Biochemist: The target's only tryptophan lies in a binding site made of strands and loops. The protein is a DUF3168 domain-containing protein from Azospirillum, and the binder is a 92-residue minibinder.

Target: MSTAADTLQAALYARLTAALAPVPVFDGAPAGQSYPYATIGDVSASAGPLVDVETEEHLVTVHVWSDQGGYTETNTLLASIKTALHDRPLTVAGFEPVRPVYRSSTAFTQPDGVIRHGVIQFRALIVRP

Starting binder: GRDFLAELDRVTNRDELIDLVIDLQEEVGEAGRRIAAVFAPPPGKPPPAASSAYGEVPPDYLRSLELDAEQVEFFKRLIRDEMRLYEDELYQ

Backbone model:
């Protein structure tokens, strides 16, 4: 049986894979993967903000990595992720449609001076049936 | 015990942020490792034989990150959001 977090992660994977093609998306990147690519971080969950225990708040973090000089590729990927997810309903099997809301994003360079790492975060509220 | 949320509120620069992330990873178990993992390098090799879902991000790697003031504020917000999800573990 899939949990709400597992089912949300599957929906994110499907949406982002389509949106970022041909850039691959992983929910656990294999070692040695060629740049660029994106990964979906673990989805964090807590009880929702309402007295009704029927909701769960999830924080969704997506990562991108690029070896292109400068931040153009990284920022383009972050913008594509934002467009694909922000305020757009996701079909999450067994739950009401989920509408992720963009929180923030940033990009920084790894210590080697070469690899760019982008991070983007969304908040998602899941209503339990 | 340490009040990591209060300490995070007082962070004003990159060095303080990174020191706090290292301490979270060392002291708060899986929740701390999950927070530190946001900074992890891309997978190139498997981590040393890790026993949890979140491996340790080497402290020397974290100390080498160059973050400007805007990025520090971004990560403070991100970490605060994560800490609030794990309040029971932080308190324990």
């Amino acid at each position: 049986m899939s949990t709400a977090a597992d089912t949300l992660q599957a929906a994110l994977y499907a949406r982002l894979t389509a949106a970022l093609a041909p850039v691959p998306v992983f929910d656990g990147a294999p070692a040695g993967q060629s740049y660029p690519y994106a990964t979906i971080g673990d989805v964090s969950a807590s009880a929702g903000p309402l007295v009704d225990v029927e909701t769960e708040e999830h924080l969704v973090t997506v990562h991108v990595w690029s070896d292109q000089g400068g931040y153009t590729e990284t920022n383009t990927l972050l913008a594509s992720i934002k467009t694909a997810l922000h305020d757009r309903p996701l079909t999450v099997a067994g739950f009401e449609p989920v509408r992720p809301v963009y929180r923030s994003s940033t990009a920084f360079t790894q210590p080697d001076g070469v690899i760019r790492h982008g991070v983007i975060q969304f908040r998602a509220l899941i209503v339990r049936p | 015990g340490r009040d990591f949320l209060a300490e995070l509120d007082r962070v004003t620069n990159r060095d303080e942020l990174i020191d706090l992330v290292i301490d979270l990873q060392e002291e708060v178990g899986e929740a701390g490792r999950r927070i530190a993992a946001v900074f992890a390098p891309p997978p190139g090799k498997p981590p040393p034989a890790a026993s949890s879902a979140y491996g340790e991000v080497p402290p020397d790697y974290l100390r080498s990150l160059e973050l400007d003031a805007e990025q520090v504020e971004f990560f403070k917000r991100l970490i605060r959001d994560e800490m609030r999800l794990y309040e029971d573990e932080l308190y324990q």

Structural biologist: The structures are models, so every effect on binding is a prediction rather than a measurement. Each mutant is compared with the parent, the best design so far. Edited residues are the binder's, and their contact partners are the target's.

Biochemist: V38 rests on target V119, R77 grazes R103 and S104, and E82 lies against L59. Would V38I, R77Y and E82D leave binding unaffected?

Structural biologist: No, predicted binding drops. I38 only brushes the target, Y77 finds no lasting partner, and D82 keeps L59. A poorer fit at 38 may contribute.

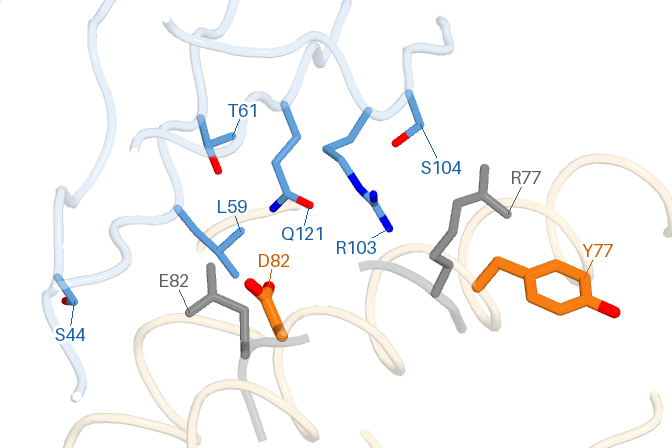
E82D and R77Y near target L59, R103 and S104, with old side chains gray, new ones orange and target residues blue. Throughout, dashed lines are the polar contacts of just the one model drawn; some don't hold up in repeat predictions, and the text doesn't count them.

Biochemist: Y54 hydrogen-bonds to target D42, L67 touches F108, and L85 sits on S46 and L59. Do Y54H, L67V and L85Y compromise binding?

Structural biologist: Yes, in the model. Y85 reaches A45, E57 and L59, but the smaller H54 and V67 disengage, and binder L65 leaves F108. Uncovering that aromatic ring probably costs hydrophobic contact.

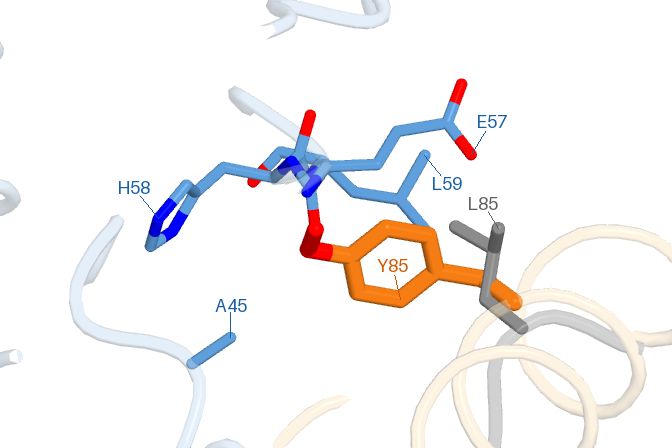
L85Y near target A45, E57 and L59, with the parent overlaid on the new pose.

Biochemist: My budget only covers improvements. Do R34P, F75M and L85M qualify? R34 hydrogen-bonds to target S44, F75 covers T106 and F108, and L85 meets S46 and L59.

Structural biologist: They don't; predicted binding falls. M85 touches A45, H58 and L59, but M75 keeps only T106 and P34 loses S44. Proline also tends to disrupt helices, though no edit is isolated here.

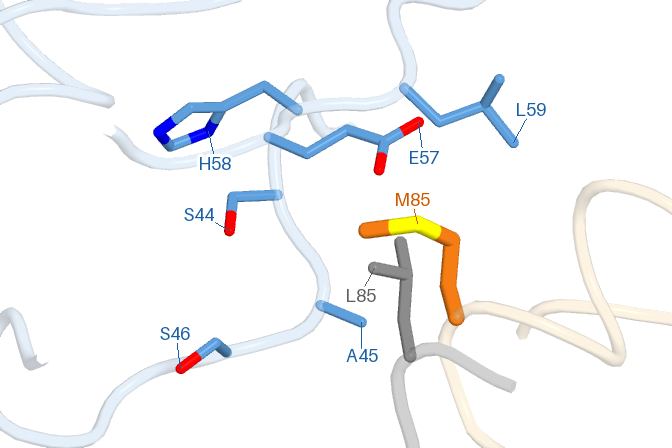
L85M beside target A45, H58 and L59.

Biochemist: Does L85Q alone improve complementarity, where leucine contacts target S46 and L59?

Structural biologist: No, computed binding is about the same. Q85 keeps L59 and hydrogen-bonds to S46, suggesting this spot accepts a polar side chain.

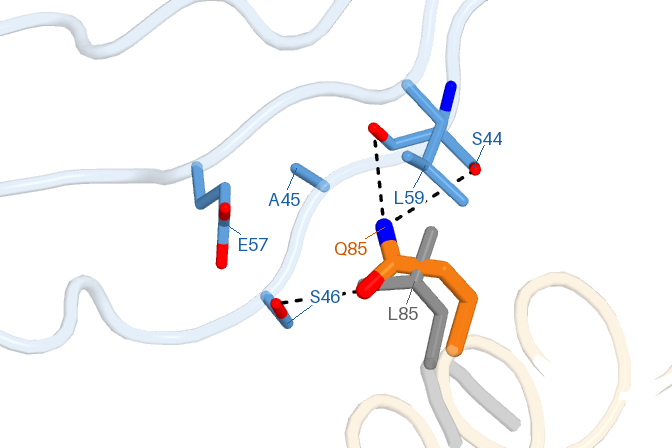
L85Q beside target S46 and L59.

Biochemist: Y54 bonds to target D42, R77 skims R103 and S104, and L78 rests on Q121. Is binding indifferent to Y54S, R77T and L78Q?

Structural biologist: No, it is expected to weaken. S54 and T77 make no stable contact, while Q78 hydrogen-bonds to Q121. That bond may not repay the lost tyrosine contact and the cost of removing water from an amide.

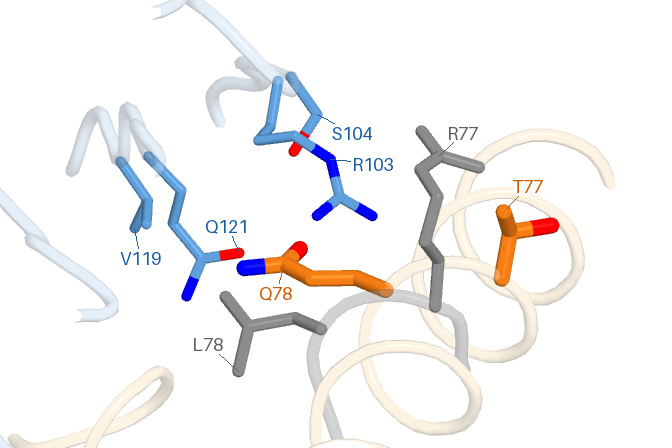
L78Q and R77T near target R103, S104 and Q121.

Biochemist: Y61 hydrogen-bonds to target Q110, F74 spans S104 to T106 and V119, and D81 pairs with R103. Do Y61L, F74Y and D81G hurt binding?

Structural biologist: Yes, severely by the prediction, and no placement of the binder is reliable. Leucine cannot make Y61's hydrogen bond, and glycine removes a salt bridge while loosening a helix; either could contribute.

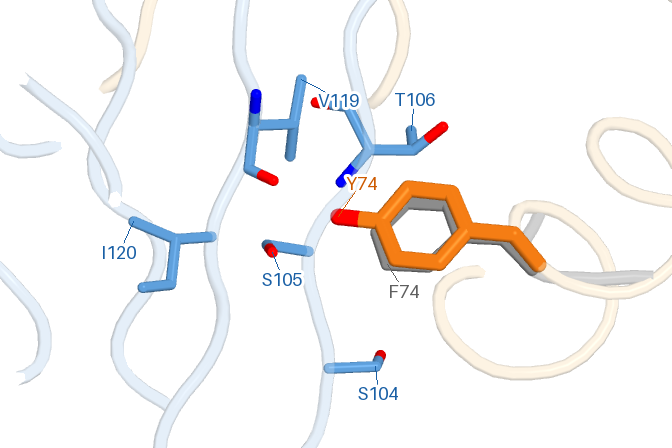
F74Y overlaid on the parent's pose, near target S104, T106 and V119.

Biochemist: Is L85K worth paying for, replacing the leucine on target S46 and L59?

Structural biologist: No, predicted binding is flat. K85 turns to S44 and bonds to the D42 backbone, apparently trading one modest contact for another.

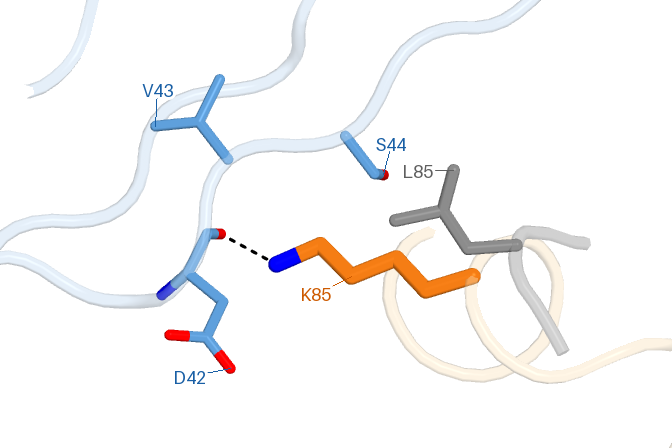
L85K near target D42 and S44, with the parent overlaid on the new pose.

Biochemist: G44, in a binder loop, just brushes target A31 and G32. Does G44N improve the fit?

Structural biologist: Yes, modelled binding improves, making this the parent. N44 hydrogen-bonds to Y35, Y37 and the backbones of G32 and Q33, and binder P43 settles against Y37. An amide both donates and accepts hydrogen bonds, which probably suits this polar loop.

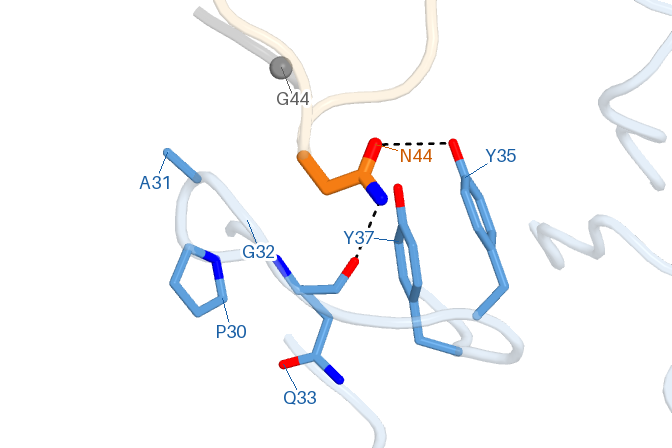
G44N among target G32, Q33, Y35 and Y37.

Biochemist: F75 covers target T106 and F108. Would F75N leave binding unchanged?

Structural biologist: No, the predicted drop is large. N75 hydrogen-bonds to T106 but misses F108, and binder F74 slips off S104 and S105. In this parent, the ring may support neighbouring contacts too.

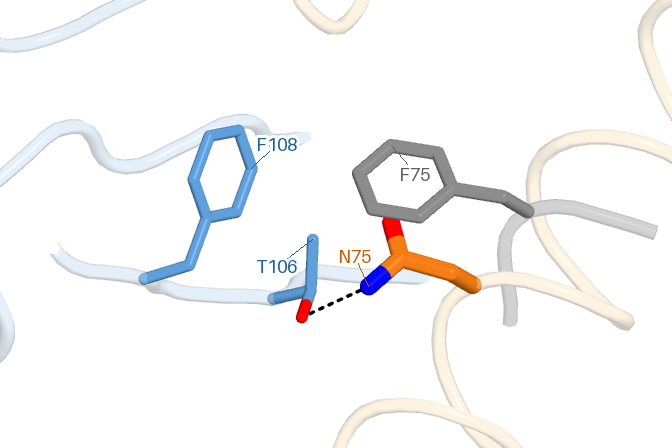
F75N beside target T106 and F108.

Biochemist: P48 has no regular partner, F74 spans target S104 to T106 and V119, and L85 touches S46, E57 and L59. Do P48K, F74L and L85Q compromise binding?

Structural biologist: Yes, computed binding weakens, and the binder shifts. K48 and L74 sit free, Q85 bonds to R103, and binder Y61 loses its bond to Q110. L85Q was neutral earlier, so the other edits or the combination seem likelier causes.

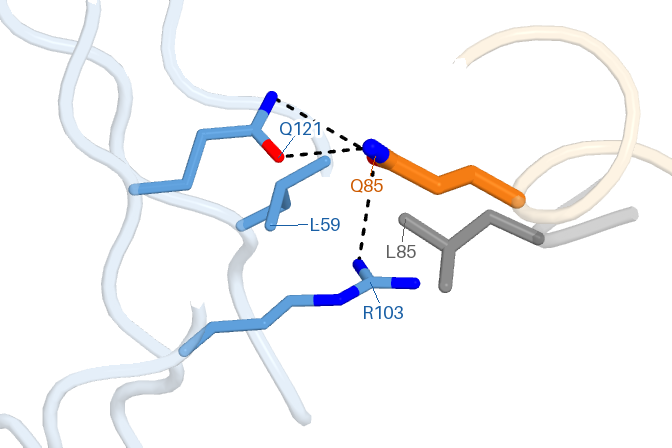
L85Q near target L59 and R103, with the parent overlaid on the new pose.

Biochemist: N44 bonds around target G32 to Y37, F75 covers T106 and F108, and L85 lies by L59. Do N44W, F75M and L85Y earn a place in my budget?

Structural biologist: No, predicted binding falls sharply. Y85 gains hydrogen bonds, including one to R123, but W44 and M75 only graze the target. Tryptophan is probably too bulky for asparagine's niche.

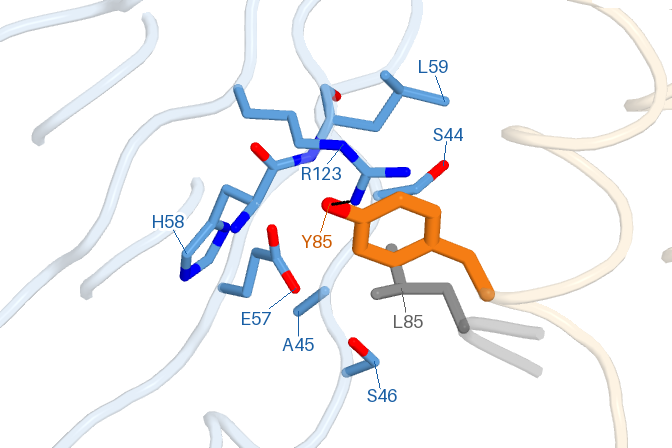
L85Y near target H58, L59 and R123.

Biochemist: P41 skims target W65 and Q110, Q71 bonds to the A107 backbone, and F75 covers T106 and F108. Do P41D, Q71E and F75Y improve complementarity?

Structural biologist: No, modelled binding is far worse, with no trustworthy pose. Glutamate cannot donate a hydrogen bond as glutamine can, but any explanation is tentative.

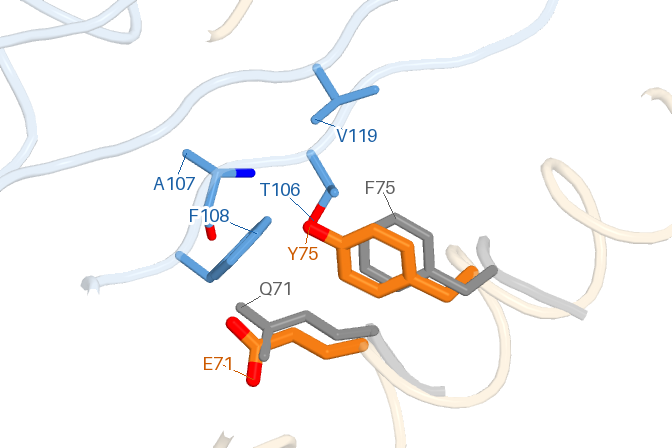
Q71E and F75Y overlaid on the parent's pose, near target T106, A107 and F108.

Biochemist: P42 rests on target W65 and Q110, K45 pairs with D112, and S64 touches P111. Would P42F, K45D and S64V make no difference?

Structural biologist: They bring a large predicted loss. V64 keeps P111, but F42 makes only glancing contact, D45 loses the salt bridge, and binder N44 releases Y35. The loop probably suffers from both the reversed charge and the loss of proline's compact fit against tryptophan.

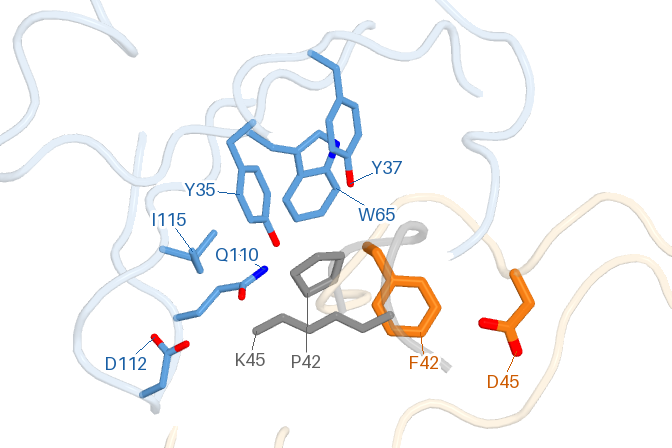
P42F and K45D near target W65, Q110 and D112.

Biochemist: S51 has no lasting contact, R77 grazes target S104, and D81 pairs with R103. Do S51P, R77N and D81E compromise binding?

Structural biologist: They don't; predicted binding strengthens, and this becomes the parent. P51 and N77 stay clear of the target. E81 keeps the salt bridge and also lies along R103, despite approaching the like-charged E57. Its extra reach may help, as might a proline-stiffened loop, but the credit can't be divided.

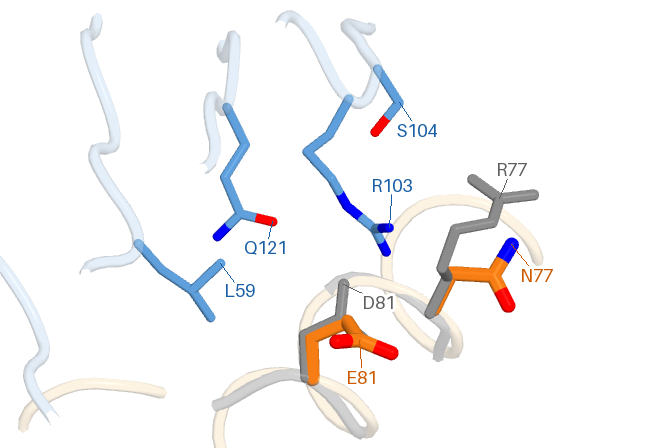
D81E and R77N near target R103 and S104.

Biochemist: E66 has no steady partner, F74 spans target S104 to T106 and V119, and F75 covers T106 and F108. Would E66L, F74L and F75T justify the expense?

Structural biologist: Yes, computed binding rises, and all three carry forward. L66 lies against T109, and their backbones hydrogen-bond. L74 and T75 both touch T106, T75 with a hydrogen bond, while binder F39 and L65 take up F108. F74L and F75N appeared in weaker mutants, so this rearrangement may be what lets both rings go.

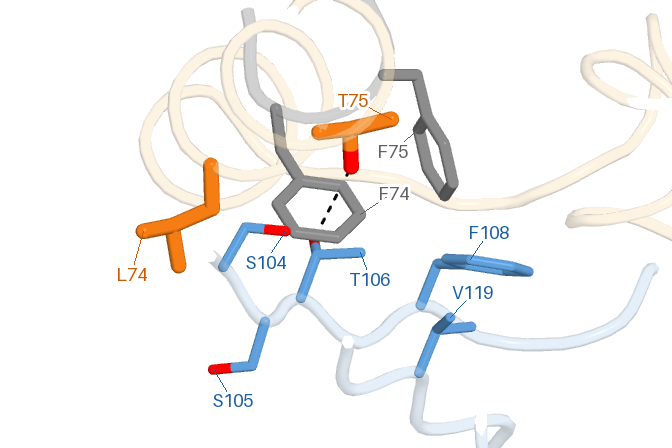
F74L and F75T near target T106, F108 and V119.

Biochemist: L74 now touches target T106. Does L74Y improve complementarity?

Structural biologist: No, predicted binding barely moves. Y74 also touches T106, so the larger ring seems to add little.

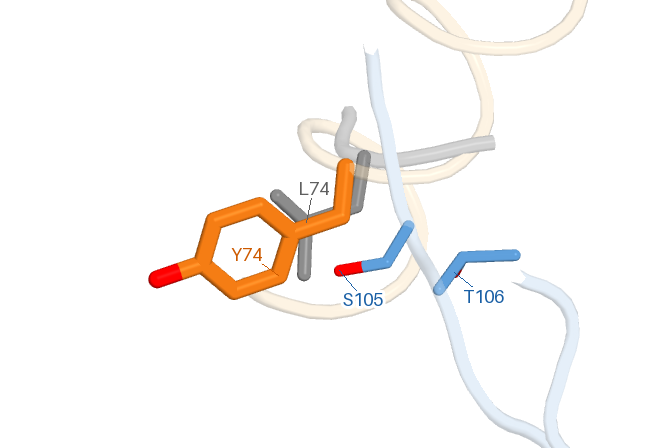
L74Y beside target S105 and T106.

Biochemist: L74 contacts target T106, L85 meets S46 and L59, and terminal Q92 is free. Would L74E, L85R and Q92K leave binding unaffected?

Structural biologist: Essentially yes, in the model. E74 keeps T106, R85 keeps both partners and bonds to S44, and K92 stays free. These positions may be exposed enough to accommodate charges.

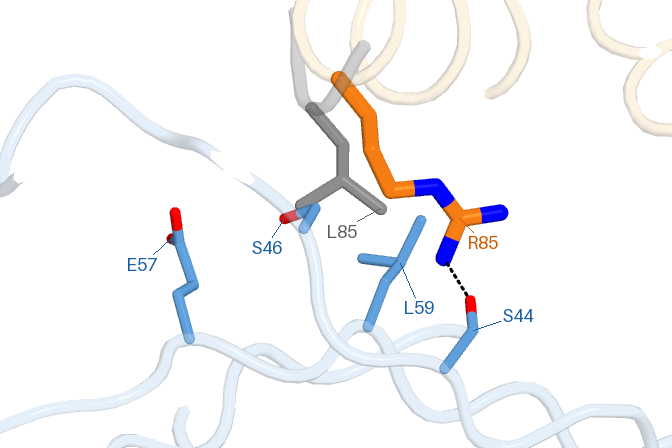
L85R near target S44, S46 and L59.

Biochemist: N44 hydrogen-bonds to target G32, Q33, Y35 and Y37. Does N44D compromise binding?

Structural biologist: No, predicted binding holds about level. Yet D44 loses that network and only brushes G28 and A29. Binder R34 and Y54 engage target D42 and may compensate, but the contacts don't fully explain the result.

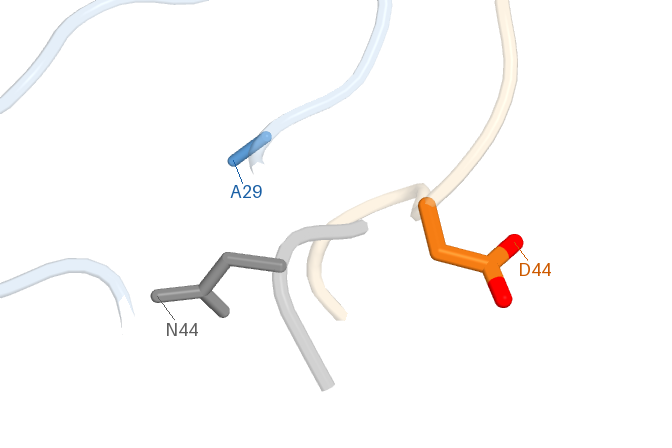
N44D near target A29, with the parent overlaid on the new pose.

Biochemist: Which design comes out best?

Structural biologist: The one carrying G44N, S51P, E66L, F74L, F75T, R77N and D81E. Its predicted binding is far better than the starting design's, and its interface is confidently modelled.

Final binder: GRDFLAELDRVTNRDELIDLVIDLQEEVGEAGRRIAAVFAPPPNKPPPAAPSAYGEVPPDYLRSLLLDAEQVELTKNLIREEMRLYEDELYQ

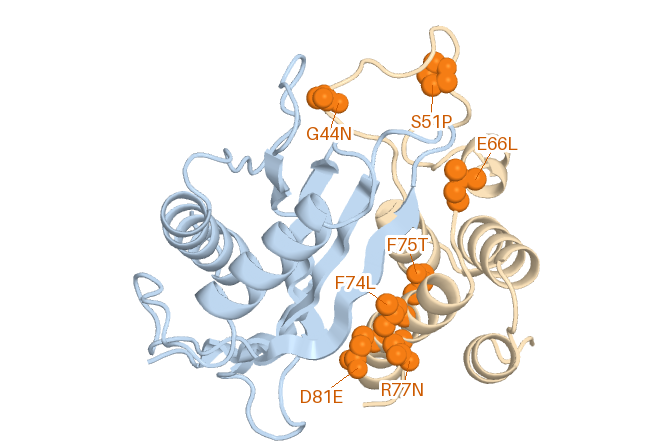
The final complex, with the target pale blue, the binder pale orange and changed side chains as orange spheres.

Biochemist: What does this target want from a binder?

Structural biologist: The predictions favor compact binder prolines at 42 and 43 against target W65, and asparagine at 44 bonding to Y35 and Y37, although aspartate is tolerated there. Hydrophobic binder residues F39, L65 and L67 cover target F108, and V38 and L78 cover V119. Hydrogen bonds come from binder Y61 to Q110, Q71 to A107, T75 to T106 and the L66 backbone to T109, while an acid at 81 meets R103. Several of these roles rest on contacts and combined edits alone.

Binder position 85 accepts polar and positive side chains, and 74 is permissive in the final setting. The models argue against F75N on its own and, less certainly, against bulky rings at 42 or 44, an acid at 45, or losing the charge at 81. An added hydrogen bond is no guarantee of better predicted binding when contacts around it are lost.